Ribosomal protein bL21 from Bacteroidota presents a chemically mixed site, where the greasy side chains of β-strands lie beside charged groups and exposed backbone. A binder must cover the nonpolar surface while leaving any buried polar atoms with suitable partners. The binder here is a nanobody, numbered sequentially along its chain, and each trial mutates the current lead, initially the starting design. All structures and outcomes are computed, with no affinity measurements behind them.

Target: MYVIVEIAGFQYKVYQDRFVYIPRLKQKEGENVTFNRVLLLERSGDVTIGTPFIKKIQVIGKVLSHIKSDKIIVFKKKRRKGYQIKQGHRQKLTKLKIISINME

Starting nanobody: QVQLQESGGGLVQAGGSLRLSCAASGRTSDIYLMGWFRQAPGKEREFVAAVLVENGRTYNADSVKGRFTISRDNAKNTVSLQMNSLKPEDTAVYYCAALLLHNGPGSKPYYWGQGTQVTVSS

This is the structural model for those sequences.
């Protein structure tokens, strides 16, 4: 059983007791967060598909940690100087454990 | 962005058959699922059939099991709905839909076609 849930404008395929990396949340480590924007439920070979969201399904996640991703290189070009600047950038992420997927 | 174009709708007598087709274009990478929904006048849009792109597994609503078959064309990003043993209650606008994974903020989780009319006369 899994669901596809929308978190911060991104769609994640999630399973109970697994974790995902998502854009950084405001909640502190150890806090639970509820997500209601469920697009798809797969259960025992059957699929429920929302239009766009399935009613009465909740995904409960627990914030495990807040981290920065691996460094990525971002090029900036300054118009007046005609050169490129190489900068490192790391995305702010939250490691979220999926505690439960509740169906009413 | 993804664009969906349905074809194959029309008028058919009860017991007849139709085959719908849907072609996806644009940014079609990361399509997770393609499928068909329908909406009859005065009713909510309902699920008909879907296929997972990754493994080709198909799903049908109970109301159409044994009569409708969804398939994905190996020519990529095209799905078809073979509708057999059609009944007047199958009369509806049929919409192609695509669900994408890993869309960013401001993008739509589902993309929808404009719909194609299927009318089944008794």
């Amino acid at each position: 059983m899994y669901v596809i849930v929308e978190i911060a404008g991104f769609q994640y395929k999630v399973y109970q007791d697994r974790f995902v990396y998502i854009p950084r949340l405001k909640q502190k480590e150890g806090e639970n967060v509820t997500f209601n924007r469920v697009l798809l439920l797969e259960r025992s070979g059957d699929v429920t598909i929302g239009t766009p969201f399935i009613k009465k399904i909740q995904v409960i996640g627990k914030v495990l940690s807040h981290i920065k991703s691996d460094k990525i290189i971002v090029f900036k070009k300054k118009r007046r100087k005609g050169y490129q600047i190489k900068q490192g950038h790391r995305q702010k992420l939250t490691k979220l454990k999926i505690i439960s997927i509740n169906m009413e | 962005q993804v664009q969906l174009q349905e074809s194959g709708g029309g008028l058919v007598q009860a017991g007849g058959s139709l085959r719908l087709s849907c072609a996806a274009s644009g940014r079609t990478s990361d399509i997770y699922l393609m499928g068909w929904f329908r909406q009859a006048p005065g009713k909510e849009r309902e699920f008909v059939a879907a296929v997972l792109v990754e493994n080709g597994r198909t799903y049908n609503a109970d109301s159409v099991k044994g009569r409708f078959t969804i398939s994905r064309d190996n020519a990529k990003n095209t799905v078809s709905l073979q509708m057999n043993s059609l009944k007047p209650e199958d009369t509806a606008v049929y919409y192609c839909a695509a669900l994408l994974l890993h869309n960013g903020p401001g993008s739509k989780p589902y993309y929808w076609g404009q719909g194609t009319q299927v009318t089944v006369s008794s």

Trial 1 introduces p.Leu33Asp in CDR1, where the leucine rests against target Ile49. The variant ranks worse and is set aside. It cannot be placed reliably on the target, plausibly because a carboxylate beside isoleucine gives up water without gaining a polar partner.

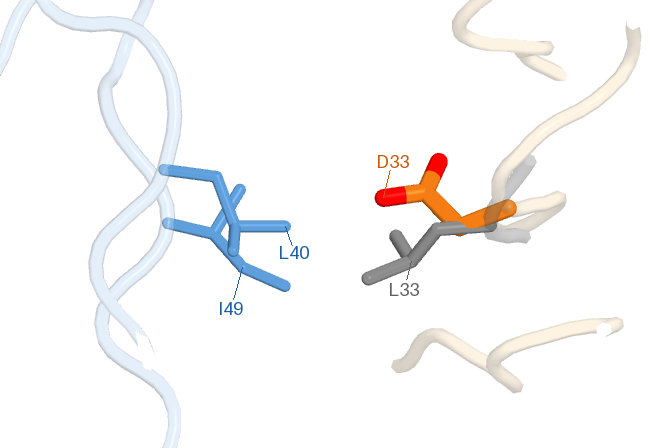
The p.Leu33Asp site beside target Leu40 and Ile49, with the old side chain gray, the new one orange and target residues blue. These views use one predicted model apiece and draw its polar contacts as dashes; a bond that most other predictions lack is treated as absent in the text.

Trial 2 combines p.Leu100Ile and p.Leu101Glu in CDR3. Leu100 grazes target Gln11, while Leu101 lies against target Ile4 and Gln11. The pair is predicted to be harmful and is dropped. The binding geometry becomes uncertain; a charge near Ile4 is the likelier cause, although the mutations are not separated.

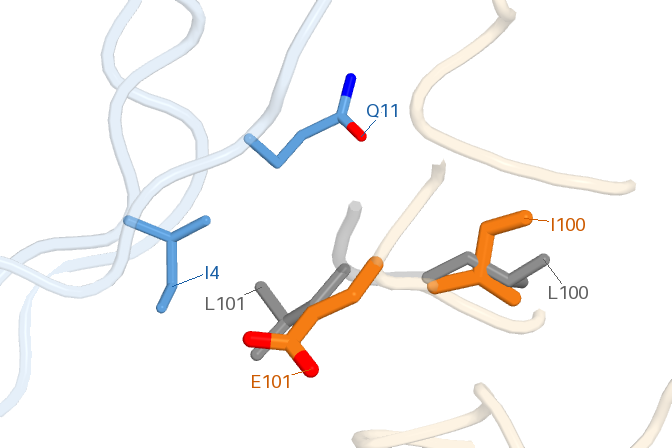
Mutations p.Leu100Ile and p.Leu101Glu with target Ile4 and Gln11.

Trial 3 makes p.Leu99Ile at a CDR3 residue that spans target Leu39 and Leu40. The change is predicted to be harmless but brings no gain, so leucine stays. Isoleucine reaches only Leu40, and its similar size and hydrophobicity may be enough here.

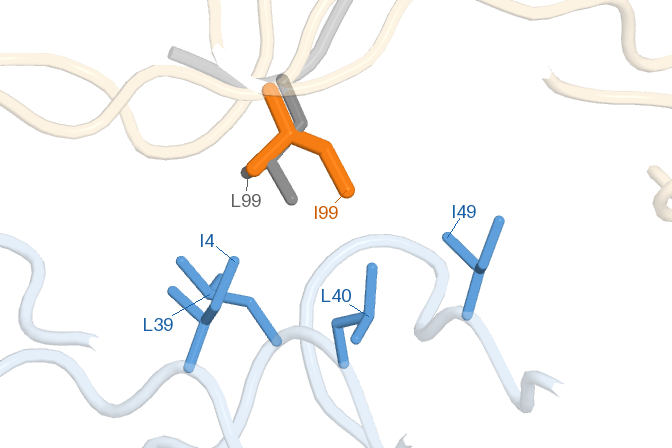
Mutation p.Leu99Ile with target Ile4, Leu39, Leu40 and Ile49.

Trial 4 tests p.Gly104Leu in CDR3, where glycine brushes target Gly9 and Phe10. Predicted affinity is essentially unchanged, and the starting design remains the current lead. The leucine finds no lasting partner on the target, which suggests that its bulk goes unused.

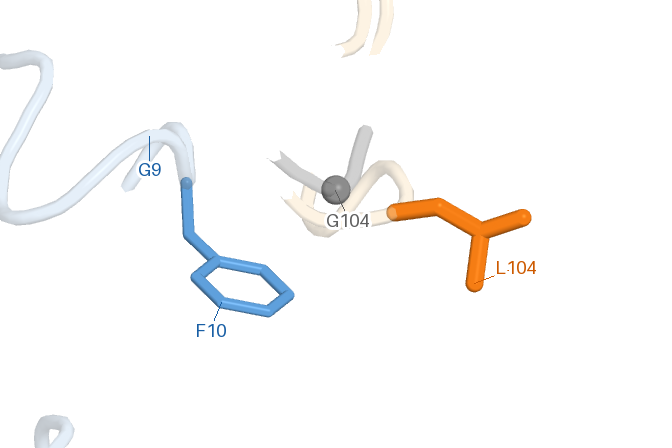
Mutation p.Gly104Leu with target Gly9 and Phe10.

Trial 5 applies p.Leu100Met to the residue that grazes target Gln11. This variant ranks better and becomes the current lead. Methionine makes the same marginal contact, but neighbouring binder Leu101 now also meets target Tyr12. The benefit may be indirect, with the flexible, unbranched side chain letting CDR3 settle differently.

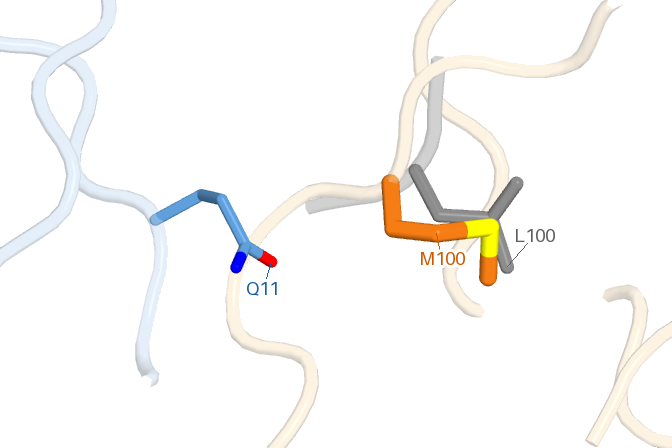
Mutation p.Leu100Met with target Gln11.

Trial 6 joins p.Tyr32Val, p.Tyr59His and p.Met100Thr. In CDR1, Tyr32 hydrogen-bonds to target Tyr2 and covers both it and Ile4; in CDR2, Tyr59 lies over target Gly45 and Val47; Met100 skims target Gln11. The combination scores below the current lead and is discarded. Val32 only just reaches Ile4, His59 retains Val47 alone, and Thr100 still skims Gln11. Binder Tyr110 also loses target Leu39, Ile49 and Pro52, so the smaller side chains may loosen the interface more widely.

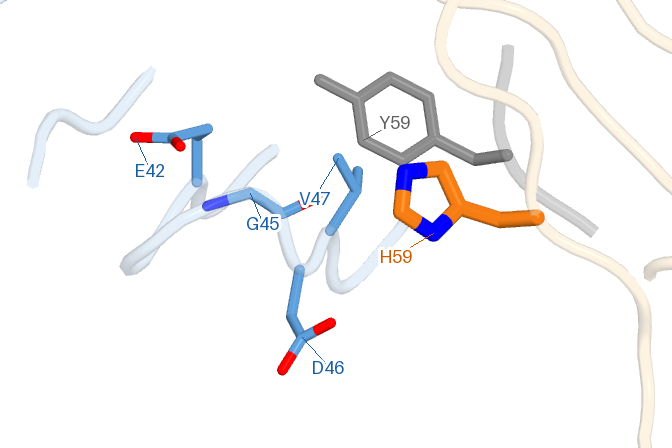
Mutation p.Tyr59His with target Glu42, Gly45, Asp46 and Val47.

Trial 7 comprises p.Tyr59Leu, p.Gly104Ala and p.Tyr110Ser. Tyr59 covers target Gly45 and Val47, and Gly104 brushes target Gly9 and Phe10. Tyr110, in CDR3, contacts target Leu39, Ile49 and Pro52 and hydrogen-bonds to the Gly50 backbone. Predicted affinity falls sharply, and the set is rejected. Leu59 and Ala104 preserve their contacts, whereas Ser110 disengages. That complete loss may contribute, but no single mutation can be blamed.

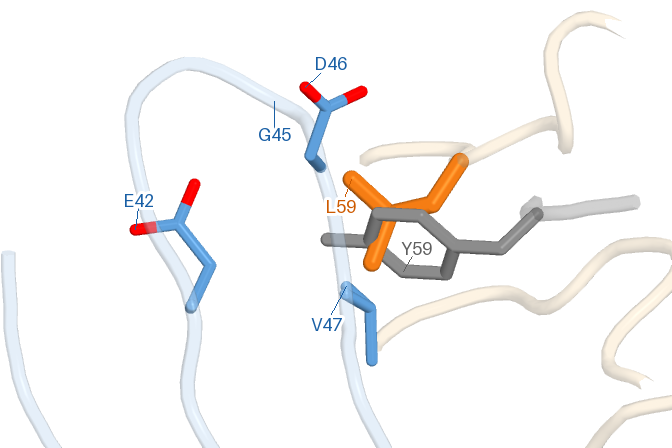
Mutation p.Tyr59Leu with target Glu42, Gly45, Asp46 and Val47.

Trial 8 brings together p.Tyr32Phe, p.Leu101Asn and p.Tyr110Gly. Tyr32 engages target Tyr2 and Ile4, Leu101 meets target Ile4, Gln11 and Tyr12, and Tyr110 spans target Leu39, Ile49, Gly50 and Pro52. The variant ranks far worse and is not kept. No dependable complex emerges, perhaps because a polar amide near Ile4 and a missing side chain at 110 together remove too much nonpolar surface.

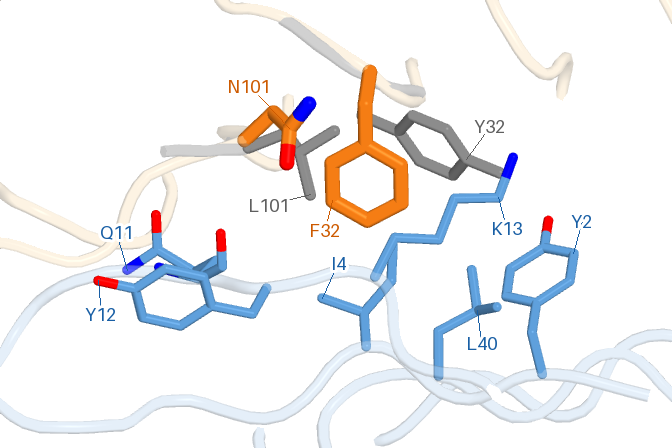
Mutations p.Tyr32Phe and p.Leu101Asn, overlaid on the earlier design's pose, with target Tyr2, Ile4, Gln11, Tyr12, Lys13 and Leu40.

Trial 9 groups p.Tyr32Phe, p.Leu52Ile and p.Leu101Ile. Tyr32 hydrogen-bonds to target Tyr2 and covers Ile4, Leu52 in CDR2 grazes target Tyr2, and Leu101 meets target Ile4, Gln11 and Tyr12. Predicted affinity rises, and all three mutations enter the current lead. Phe32 forfeits the hydrogen bond but adds target Leu40 to its contacts. Ile52 remains peripheral, and Ile101 only skims target Ile4, Gln11 and Lys13. Binder Phe47 gains target Val47, while binder Tyr59 now touches and hydrogen-bonds to target Glu42. A fully nonpolar ring may seat better between Ile4 and Leu40, though the credit belongs to the set.

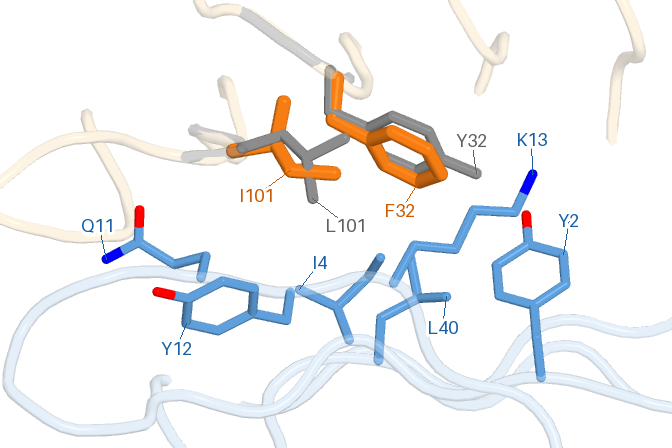
Mutations p.Tyr32Phe and p.Leu101Ile with target Tyr2, Ile4, Gln11, Tyr12, Lys13 and Leu40.

Trial 10 pairs p.Tyr59Phe with p.Leu99Asp. Tyr59 hydrogen-bonds to target Glu42 and lies along Gly45, Asp46 and Val47, while Leu99 spans target Leu39 and Leu40. The pair is predicted to be very harmful and is dropped. The model settles on no clear binding mode. Burying aspartate against leucines is probably costly, and phenylalanine lacks the hydroxyl that serves Glu42.

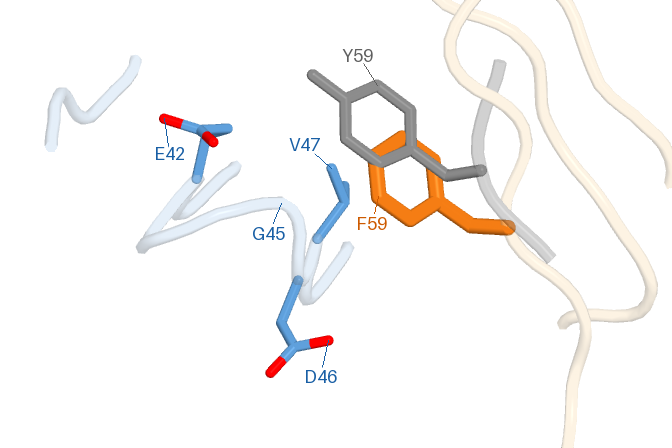
Mutation p.Tyr59Phe with target Glu42, Gly45, Asp46 and Val47.

Trial 11 alters CDR3 through p.Leu99Phe, p.Ile101Phe and p.Pro105Ala. Leu99 sits on target Leu39 and Leu40, Ile101 skims target Ile4, Gln11 and Lys13, and Pro105 rests on target Phe10. The variant badly underperforms in silico and is abandoned. Phe99 shifts to Ile49, Phe101 presses on Ile4 and Lys13, and Ala105 merely brushes Gly9 and Phe10. Binder His102 and Asn103 lose their backbone hydrogen bonds with target Gln11, and binder Glu54 loses its salt bridge to target Lys13. Added bulk and the loss of proline's rigidity may displace the loop.

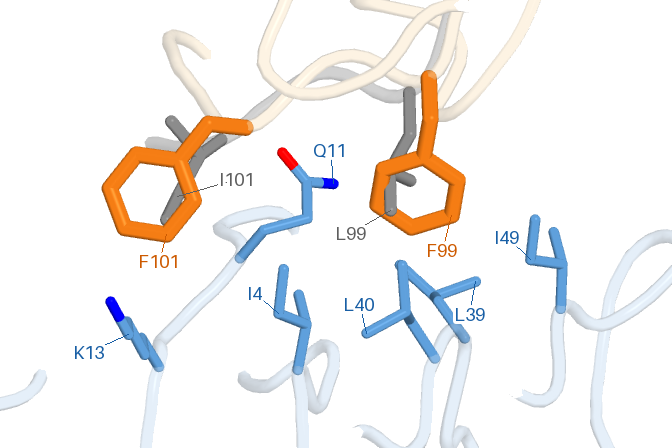
Mutations p.Leu99Phe and p.Ile101Phe with target Ile4, Gln11, Lys13, Leu39, Leu40 and Ile49.

Trial 12 combines p.Arg57Trp, p.Tyr59Arg and p.Ile101Ser. Arg57 in CDR2 forms a salt bridge with target Glu42, Tyr59 hydrogen-bonds to the same carboxylate, and Ile101 skims target Ile4, Gln11 and Lys13. The result scores far below the current lead, which stands. Its placement is unresolved. Both existing partners of Glu42 are replaced, and an arginine moved to 59 may be unable to compensate.

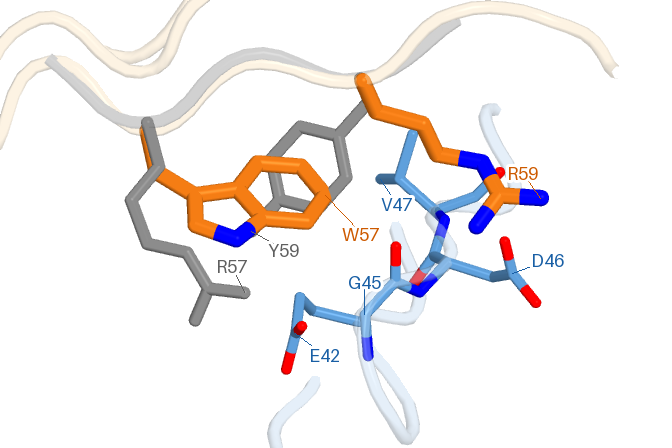
Mutations p.Arg57Trp and p.Tyr59Arg, overlaid on the earlier design's pose, with target Glu42, Gly45, Asp46 and Val47.

Trial 13 introduces p.Tyr59Arg, p.Met100Gln and p.Tyr110Phe. Tyr59 engages target Glu42 and Gly45 through Val47, and Met100 grazes target Gln11. Tyr110 covers target Leu39, Ile49 and Pro52 and hydrogen-bonds to the backbone of Leu39 and Gly50. Predicted affinity falls steeply, so none is retained. Arg59 keeps only Val47, Gln100 stays marginal, and Phe110 covers the same patch without hydrogen bonds. Binder Ile101 gains firmer contact with target Ile4, but binder Leu99 loses target Leu39. Arginine's failure to pair with Glu42 suggests that complementary charge needs suitable geometry too.

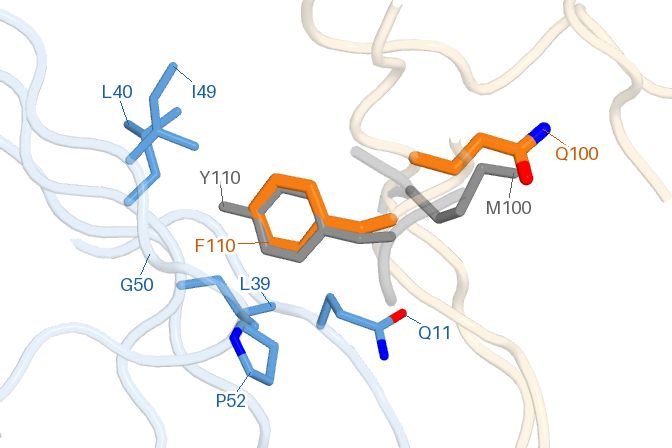
Mutations p.Met100Gln and p.Tyr110Phe with target Gln11, Leu39, Leu40, Ile49, Gly50 and Pro52.

Trial 14 makes p.Phe32Leu alone, replacing the ring that contacts target Tyr2, Ile4 and Leu40. It ranks far worse, and phenylalanine stays. Leucine reaches only Ile4; binder Tyr59 also loses its hydrogen bond to target Glu42, and binder Tyr110 its side-chain contact with target Leu39. Hydrophobicity alone seems insufficient where a broad ring can bridge several side chains.

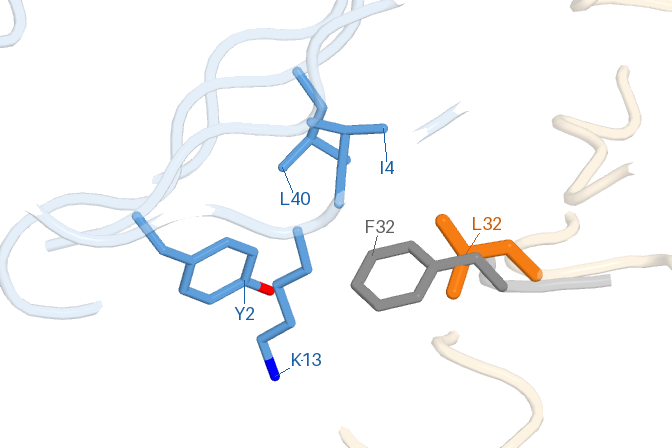
Mutation p.Phe32Leu with target Tyr2, Ile4, Lys13 and Leu40.

Trial 15 couples p.Phe32Leu with p.Asn103Pro. Phe32 bridges target Tyr2, Ile4 and Leu40, while the backbone of Asn103 in CDR3 hydrogen-bonds to target Gln11. The variant scores far below the current lead and is rejected. Leu32 again holds only Ile4, and binder Tyr59 loosens against target Glu42. Pro103, which lacks a backbone NH, touches Gln11 without bonding. Leu32 could account for the decline by itself, leaving proline's share unclear.

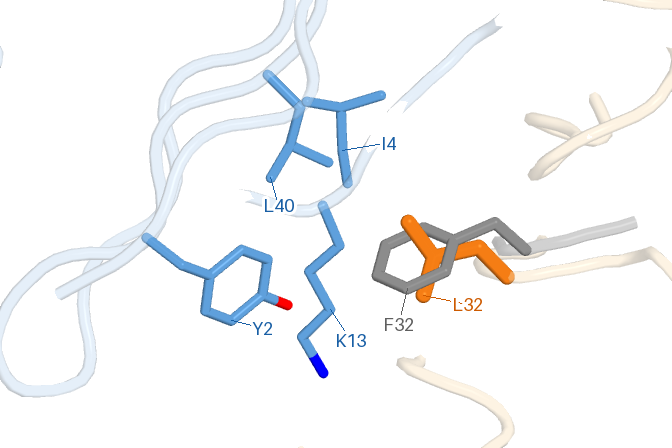
Mutation p.Phe32Leu with target Tyr2, Ile4, Lys13 and Leu40.

Trial 16 tests p.Ile52Tyr with p.Asn103Val. Ile52 grazes target Tyr2, and Asn103 bonds through its backbone to target Gln11. The pair is predicted to be strongly harmful and is discarded. No trustworthy arrangement is found, so contacts offer no explanation; the ring might crowd Tyr2, or branched valine might distort CDR3.

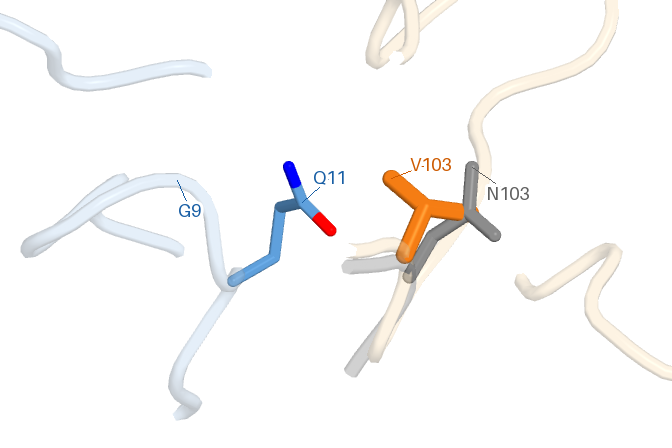
Mutation p.Asn103Val with target Gly9 and Gln11.

Trial 17 combines p.Asp30Asn and p.Tyr110Asn. Asp30 in CDR1 has no persistent target partner, whereas Tyr110 covers target Leu39, Ile49 and Pro52 and bonds to the backbone of Leu39 and Gly50. The variant outperforms the current lead in silico and replaces it. Asn30 remains free, and Asn110 keeps only Pro52. However, binder His102 adds a hydrogen bond to the backbone of target Gln11, and binder Pro105 gains target Gly9. CDR3 may seat better, or removing a negative charge may help; the contacts do not settle which mutation matters.

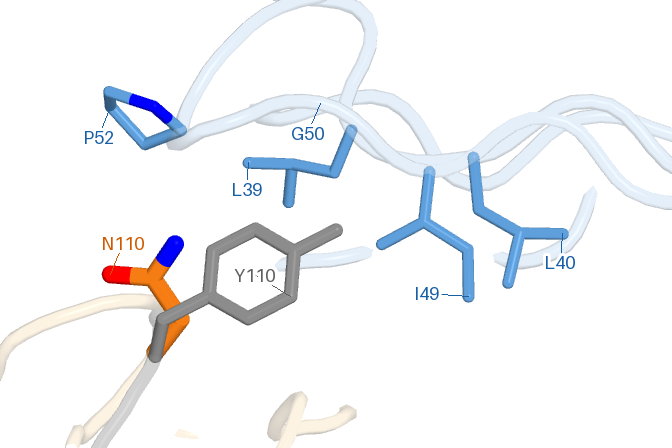
Mutation p.Tyr110Asn with target Leu39, Leu40, Ile49, Gly50 and Pro52.

Trial 18 applies p.Phe32Tyr and p.Met100Leu, both starting residues. Phe32 contacts target Tyr2, Ile4 and Leu40, and Met100 skims target Ile4 and Gln11. The pair ranks worse and is not adopted. Tyr32 regains the Tyr2 hydrogen bond but loses Leu40, and Leu100 grazes only Gln11, although binder Ile101 now rests against it. This fits trials 5 and 9 and suggests that the hydrogen bond does not repay the lost nonpolar contact.

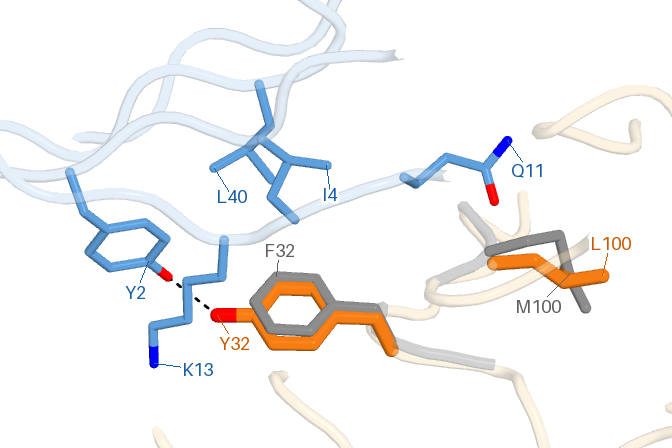
Mutations p.Phe32Tyr and p.Met100Leu with target Tyr2, Ile4, Gln11, Lys13 and Leu40.

The best design overall comes from trial 17 and carries p.Asp30Asn, p.Tyr32Phe, p.Leu52Ile, p.Leu100Met, p.Leu101Ile and p.Tyr110Asn. It ranks far better than the starting nanobody, and its interface is predicted with confidence.

Final nanobody: QVQLQESGGGLVQAGGSLRLSCAASGRTSNIFLMGWFRQAPGKEREFVAAVIVENGRTYNADSVKGRFTISRDNAKNTVSLQMNSLKPEDTAVYYCAALMIHNGPGSKPNYWGQGTQVTVSS

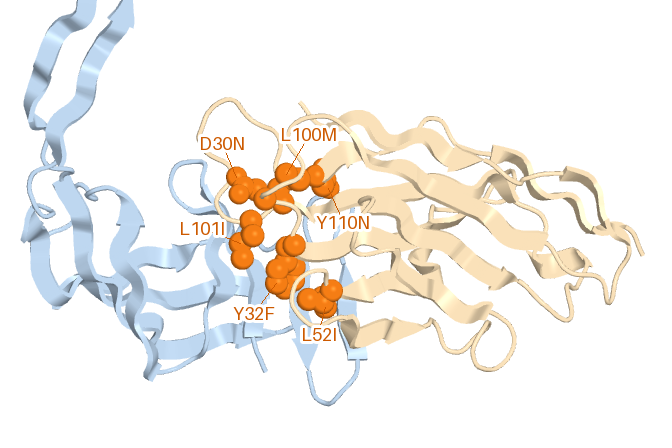
The whole final complex, with the target pale blue, the binder pale orange and side chains that differ from the start as orange spheres.

The predictions favor a nonpolar centre with well-placed polar contacts around it. Binder position 32 needs an aromatic ring, apparently best phenylalanine, across target Tyr2, Ile4 and Leu40. Leucine suits position 33 against target Ile49, and leucine or isoleucine suits 99 near target Leu40. Framework Phe37, Phe47 and Trp112, never mutated here, cover target Val47, Ile49 and Thr51 between them.

At the margins, the favored design pairs binder Arg57 and Tyr59 with target Glu42, bonds the backbone of binder His102 and Asn103 to target Gln11, and lays binder Pro105 against target Gly9 and Phe10. Methionine is preferred at 100 and a medium aliphatic residue at 101, while 110 can be asparagine despite its smaller footprint.

The clearest changes to avoid are aspartate at 33 and leucine at 32, each predicted to be harmful alone. Combined mutations also argue, less directly, against charge at 99, polar groups at 101, aromatic bulk at both, and replacing the binder's partners for target Glu42.